User: What is the target?

Reply: It is the heme-degrading monooxygenase HmoA from Actinomycetes, or possibly one domain of it. Every structure and outcome here is an in silico prediction, with nothing measured.

User: The target sequence is: MRIEHALLSVKPSEQPEFEKAFPEAQQVIAKAPGFQFIDLLRDVKGGTYLLIVAWANDEAGANEFHASELYEQWTALLDPFLAQPQDSSLFELLSHYPG

The starting nanobody is: QVQLVESGGGLVQAGGSLRLSCAASGFDDEGDKAHWYRQAPGKEREWVAAIYGGNGKVHYADSVKGRFTISRDNAKNTVYLQMNSLKPEDTAVYYCNVKAEEDGVDNKYYWGQGTQVTVSS

In silico complex, binder last:
Amino acid sequence: MRIEHALLSVKPSEQPEFEKAFPEAQQVIAKAPGFQFIDLLRDVKGGTYLLIVAWANDEAGANEFHASELYEQWTALLDPFLAQPQDSSLFELLSHYPG
Amino acid sequence: QVQLVESGGGLVQAGGSLRLSCAASGFDDEGDKAHWYRQAPGKEREWVAAIYGGNGKVHYADSVKGRFTISRDNAKNTVYLQMNSLKPEDTAVYYCNVKAEEDGVDNKYYWGQGTQVTVSS
């Protein structure tokens, strides 16, 4: 399983509308092959959001999504809220301890 | 080393047109997305337009739809923003932003220095 991590710089004036619009973007990425889950986190100090996306593997996951028409739809929904482009990093899950 | 150079800004009357160019050097990337952003004095930087590198799909902010056109010439590694029917509220510094690979290093986003657009009433 791969974990994709992205920081989003949402304009402060747009944060409430971004949060209301995000479920539509979730419906888009949920159609992607290999999609497992997505979490949207808001920085408790404000100013940024963290996306965490889990993918089953690279071949059917993040790389295929980023090359797809679904990604075009995803960015079209989110770009209006951003002060800079979304940029992400992909991590291999090595350890999980549910507590 | 990746470098972006914007040009084509200037002073224009309301209703006029300008074409911005963003010439990129030091990268070779057919799959990446390019953006135009703008920032007026005292305001947050805002997204204007995007072009998807692979298939040329384009997206626009609502405030510019029907007036602005983003395009790309892959042979010249240049992104354009054609701005028609300009309004005083379009006055800003316009920034080009592209995702590019530098000498086999992972893709990252690069910013141009910006070009000033001033629309007089």

Where does it sit?

Reply: Numbering each chain sequentially, it covers a target helix bearing E72, A76, D79 and P80, and the stretch from A83 to D87. The nanobody's CDR2 meets the helix, while its H35, Y37, N97, Y109 and W111 gather around target P85. This design is the first incumbent, the best so far, against which a variant is judged.

User: What does K33→E/Y52→S/K57→T do in CDR1 and CDR2?

Reply: It underperforms in silico, with no reliable pose. Binder K33 has no stable contact, but Y52 and K57 both rest against target E72. Removing two positive charges and adding a negative one may suit this acidic helix poorly.

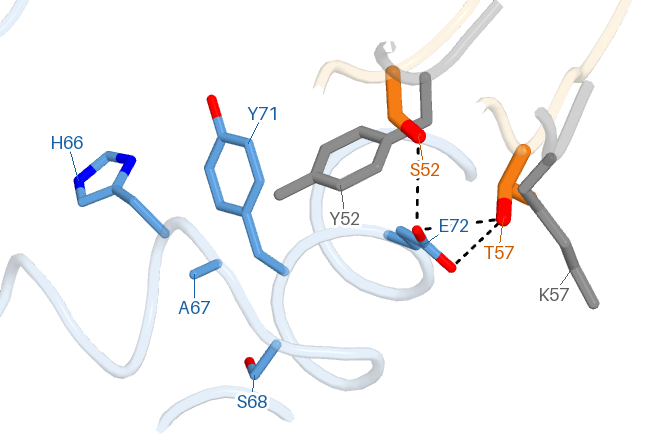
Y52→S and K57→T near target Y71 and E72, with old side chains gray, new ones orange and target residues blue. Throughout, dashed lines are the polar contacts of just the one model drawn; only those that persist from model to model count as bonds in the text.

User: And A50→N/K57→H in CDR2, together with N97→W in CDR3?

Reply: That scores far below the incumbent, and its placement is uncertain. Originally, binder A50 grazes target D79, K57 meets E72 and N97 lies against P85. Tryptophan might crowd the residues around that proline, though no mutation is isolated.

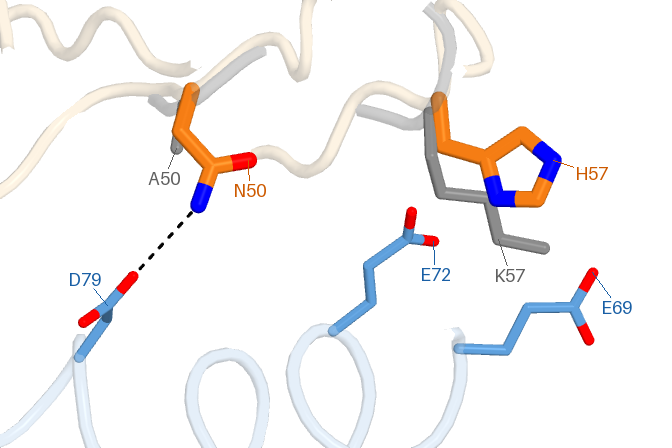
K57→H and A50→N with target E69, E72 and D79.

User: How about N55→S/Y109→E?

Reply: It underperforms badly in silico. Binder N55 in CDR2 hydrogen-bonds to target E72, while Y109 in CDR3 covers P85 and D87 and bonds to the Q86 backbone. The variant has no dependable pose; glutamate beside D87 could be repelled.

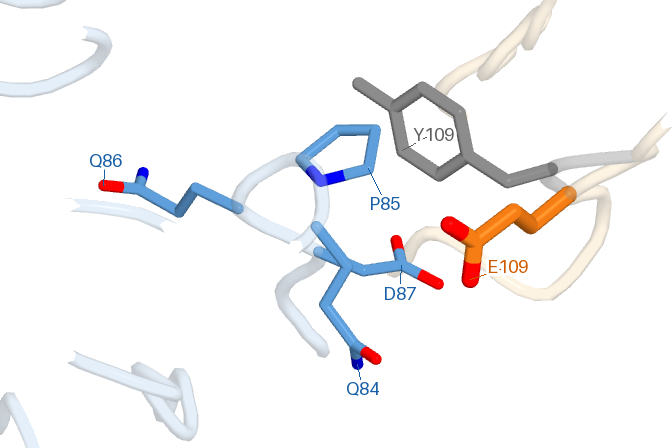
Y109→E, laid onto the earlier pose, beside target Q84 to D87.

User: What about Y52→K/N55→E/Y109→V?

Reply: This scores far below the incumbent, with no trustworthy pose. An acid replaces a hydrogen-bond partner of target E72, and valine has neither the reach nor the polar group of binder Y109. Either could outweigh any attraction between the new lysine and E72.

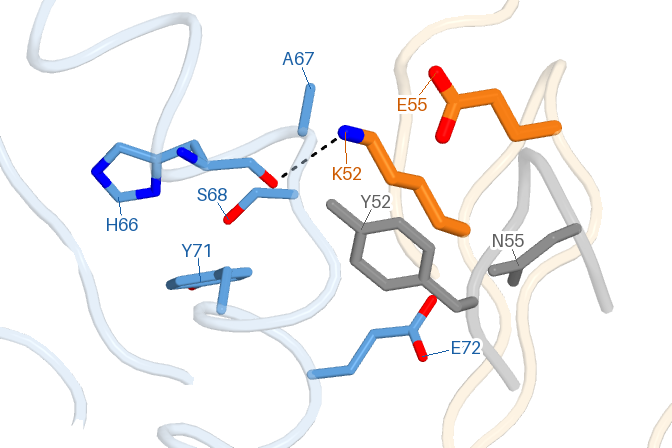
Y52→K and N55→E near target Y71 and E72.

User: And A50→F/Y52→W/Y109→T?

Reply: The variant underperforms by a wide margin in silico, and the model cannot place it confidently. Larger rings may crowd the target helix at D79 and E72, while threonine may not replace the tyrosine's contacts around P85.

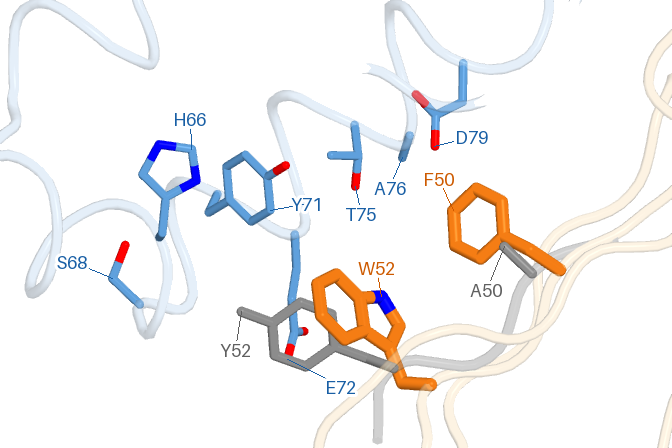
Y52→W and A50→F by target E72, T75, A76 and D79.

User: What happens with A50→T/Y52→N/K99→T?

Reply: It scores about level with the incumbent. Binder T50 still only grazes target D79, N52 hydrogen-bonds to E72, and T99 in CDR3 brushes P85. The pose shifts: binder K57 leaves E72 for a salt bridge with E69, and V105 reaches H66 and S88, without net benefit.

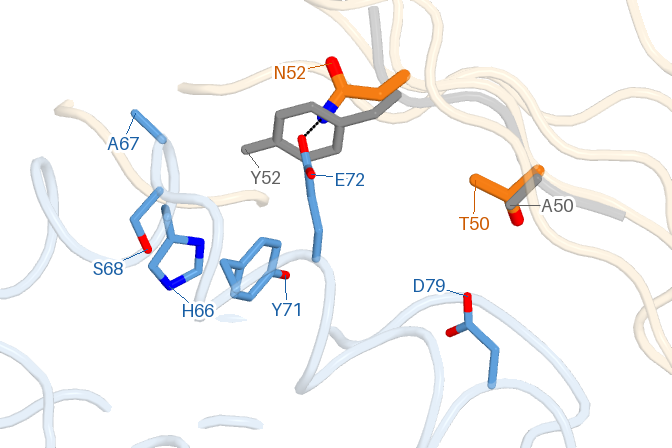
Y52→N and A50→T near target E72 and D79.

User: And Y52→N alone?

Reply: It ties in silico, so the starting design stays. The asparagine hardly reaches target E72, while binder H59 gains packing and a hydrogen bond at D79. The ring at 52 appears dispensable.

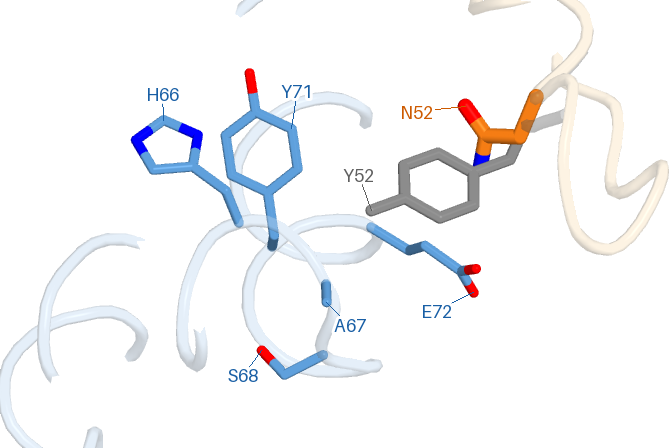
Y52→N beside target Y71 and E72.

User: What does V105→G do in CDR3?

Reply: It outperforms the starting design in silico and becomes the incumbent. Valine has no lasting contact, and glycine only skims target N63 and L90. However, binder D106 now lies against S89 and hydrogen-bonds to the L90 backbone, and K33 meets T75. Glycine's small size and flexibility probably let the loop settle against the target strand.

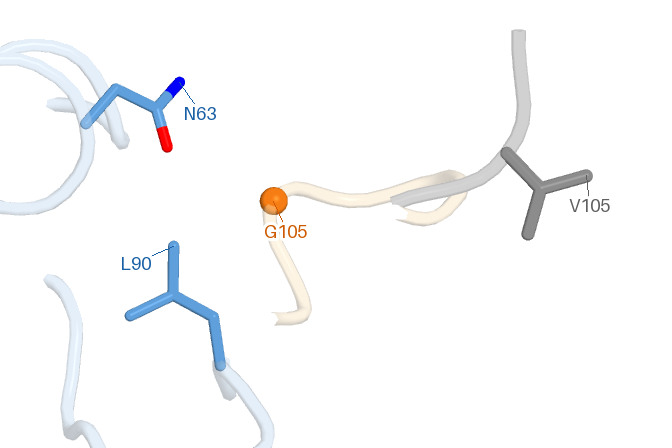
V105→G near target N63 and L90, with the old binder laid onto the new pose.

User: How does K99→Q/G104→Y fare in the same loop?

Reply: It scores roughly even and is not kept. Binder Y104 covers target L90, which glycine only grazes, and its backbone bonds to N63. But Q99 loosens the lysine's contact with Y71, and binder N107 and K108 lose their packing on H66 and D87. Gains and losses seem to cancel.

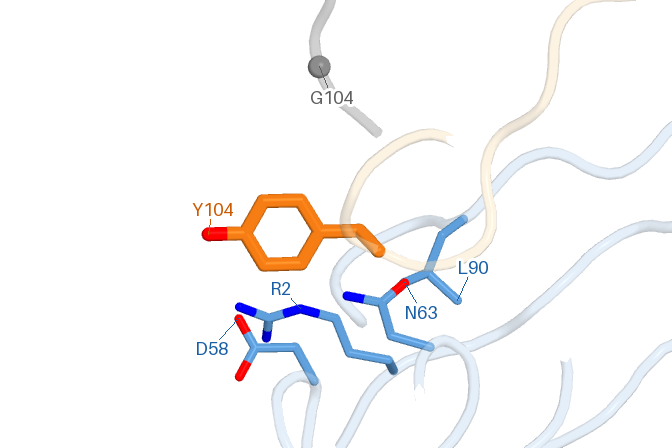
G104→Y near target N63 and L90, with the old binder laid onto the new pose.

User: And K99→Q/N107→L?

Reply: This pair scores above the incumbent and replaces it. Binder Q99 now hydrogen-bonds to target Y71 and the Q86 backbone, and touches P85. L107 keeps the asparagine's packing on H66 and its backbone pairing with S88, while binder E101 gains contact with N63. A bridging amide and a more hydrophobic neighbor for H66 may both help, but neither is tested alone.

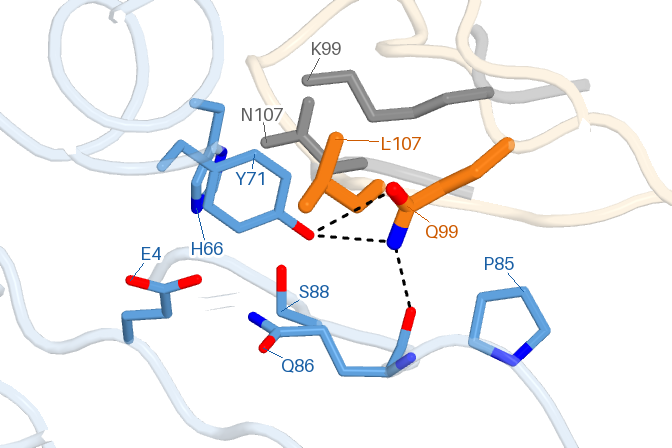
N107→L and K99→Q with target H66, Y71, Q86 and S88.

User: What about K33→F/H59→V/D106→T, across the CDRs?

Reply: It falls far below the incumbent in silico, without a credible pose. Binder K33 has no stable contact in this incumbent, but H59 bonds to target D79 and D106 to the L90 backbone. Valine cannot make the former bond, and threonine may miss the latter.

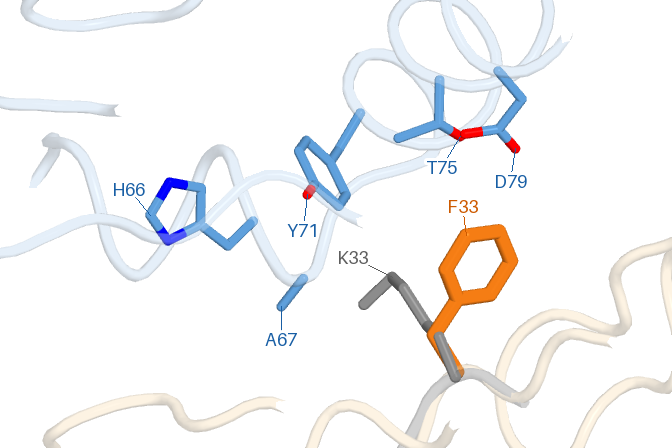
K33→F, laid onto the earlier pose, near target Y71 and T75.

User: And L107→D?

Reply: It underperforms heavily in silico. Aspartate loses both the packing on target H66 and the backbone pairing with S88, and binder Q99 and E101 lose their bonds to Y71 and N63. Since asparagine and leucine both hold this position, the likely problem is burying a negative charge.

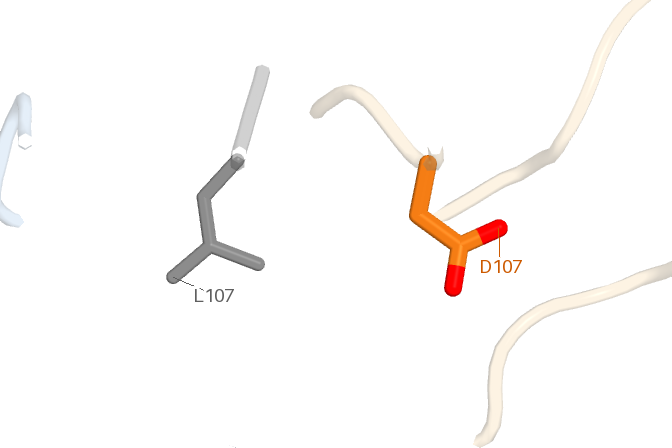
L107→D, with the old binder laid onto the new pose.

User: What does E101→R/G105→R/D106→R do to CDR3?

Reply: It scores well below the incumbent, a large drop. Binder R101 trades target N63 for the H66 backbone, R105 merely brushes the strand, and R106 keeps S89 but loses the L90 bond. Long, positive side chains seem a poor fit for this close approach.

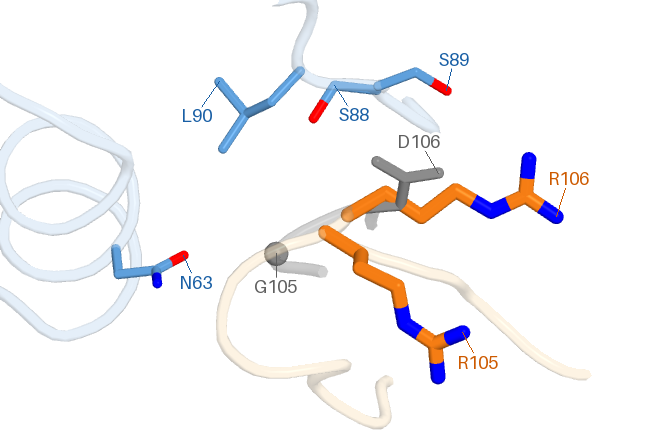
D106→R and G105→R by target N63, S89 and L90.

User: And G105→D?

Reply: The variant underperforms in silico. Glycine's light touches on target N63, H66 and L90 vanish, as do the bonds from binder Q99 to Y71 and E101 to N63. Valine also scores below glycine, suggesting that the loop sits best without a side chain here.

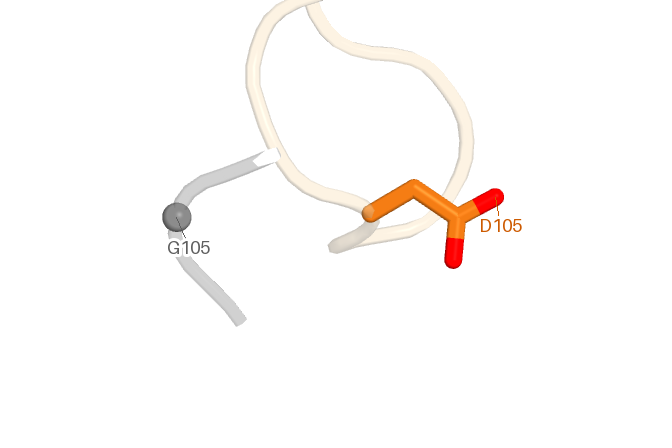
G105→D, with the old binder laid onto the new pose.

User: How about D29→P/K33→M in CDR1, together with Y109→N?

Reply: It outperforms the incumbent in silico and takes its place. Binder position 29 stays off the target, but M33 packs against Y71 and T75, where lysine has no firm hold. N109 gives up the tyrosine's contacts with Q84, keeps P85, and hydrogen-bonds to D87 and the P85 and Q86 backbone. A compact amide plausibly suits that exposed backbone, though the credit cannot be divided.

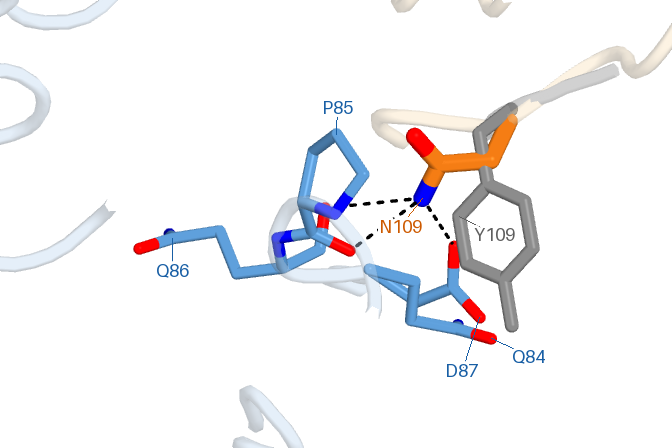
Y109→N beside target Q84, P85, Q86 and D87.

User: And D32→I/A34→S, in CDR1?

Reply: It scores about the same, leaving the incumbent in place. Binder I32 reaches target H66 and Y71, unlike the aspartate, while position 34 stays out of contact. The contacts do not explain why the added packing brings no gain.

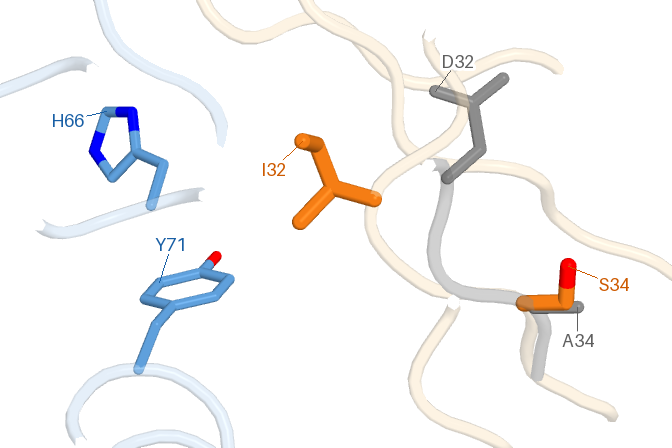
D32→I and A34→S with target H66 and Y71.

User: What about Y52→A/D106→Y?

Reply: It scores below the incumbent. Alanine still touches target E72, although binder K57 no longer does. Y106 stays against S89 but lacks aspartate's bond to the L90 backbone. That loss may matter, but the alanine could also contribute.

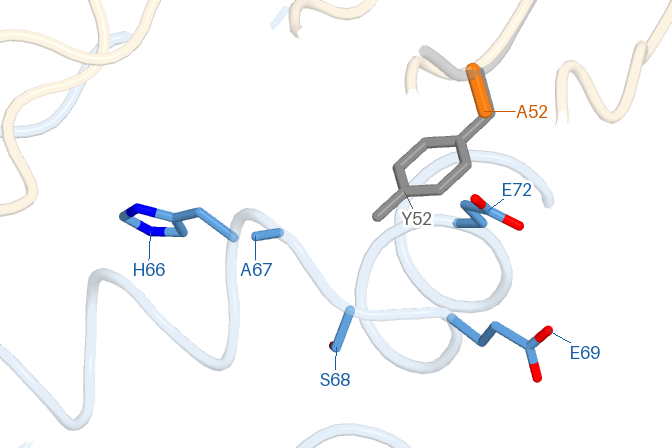
Y52→A near target E69 and E72.

User: Which design is best overall?

Reply: The one carrying D29→P/K33→M/K99→Q/V105→G/N107→L/Y109→N. It scores far above the start, with a confidently predicted interface.

Its sequence is: QVQLVESGGGLVQAGGSLRLSCAASGFDPEGDMAHWYRQAPGKEREWVAAIYGGNGKVHYADSVKGRFTISRDNAKNTVYLQMNSLKPEDTAVYYCNVQAEEDGGDLKNYWGQGTQVTVSS

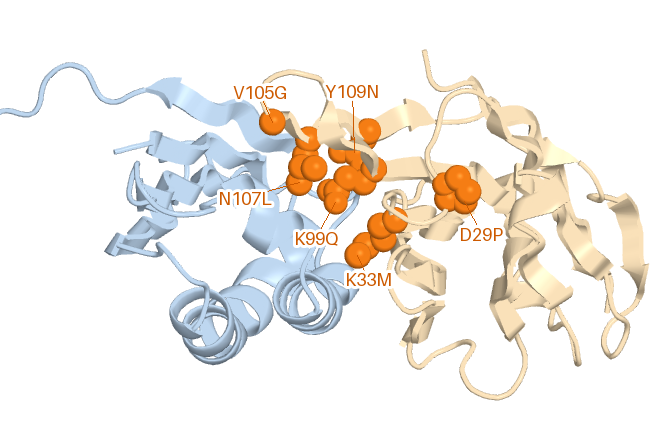
The whole final complex, with the target pale blue, the binder pale orange and side chains that differ from the start as orange spheres.

User: What does this target want from a binder?

Reply: The predictions favor a CDR3 lying close along target P85 to L90. That means glycine at binder 105, aspartate at 106 for the L90 backbone, and an uncharged residue such as leucine at 107, covering H66 and pairing with S88. Amides at 99 and 109 supply hydrogen bonds to Y71 and the P85 to D87 stretch, while E101 bonds to N63.

Framework aromatics Y37, W47 and W111 supply packing around target P80, Q84 and P85. Along the helix, the best design uses methionine at 33 against Y71 and T75, and histidines at 35 and 59 to bond with D79 and E72. Position 52 tolerates asparagine.

The clearest thing to avoid is aspartate at 105 or 107. With less certainty, because the mutations come in groups, the predictions also disfavor arginines at 101, 105 and 106, replacing D106, bulky rings at 50 or 97, and glutamate, valine or threonine at 109.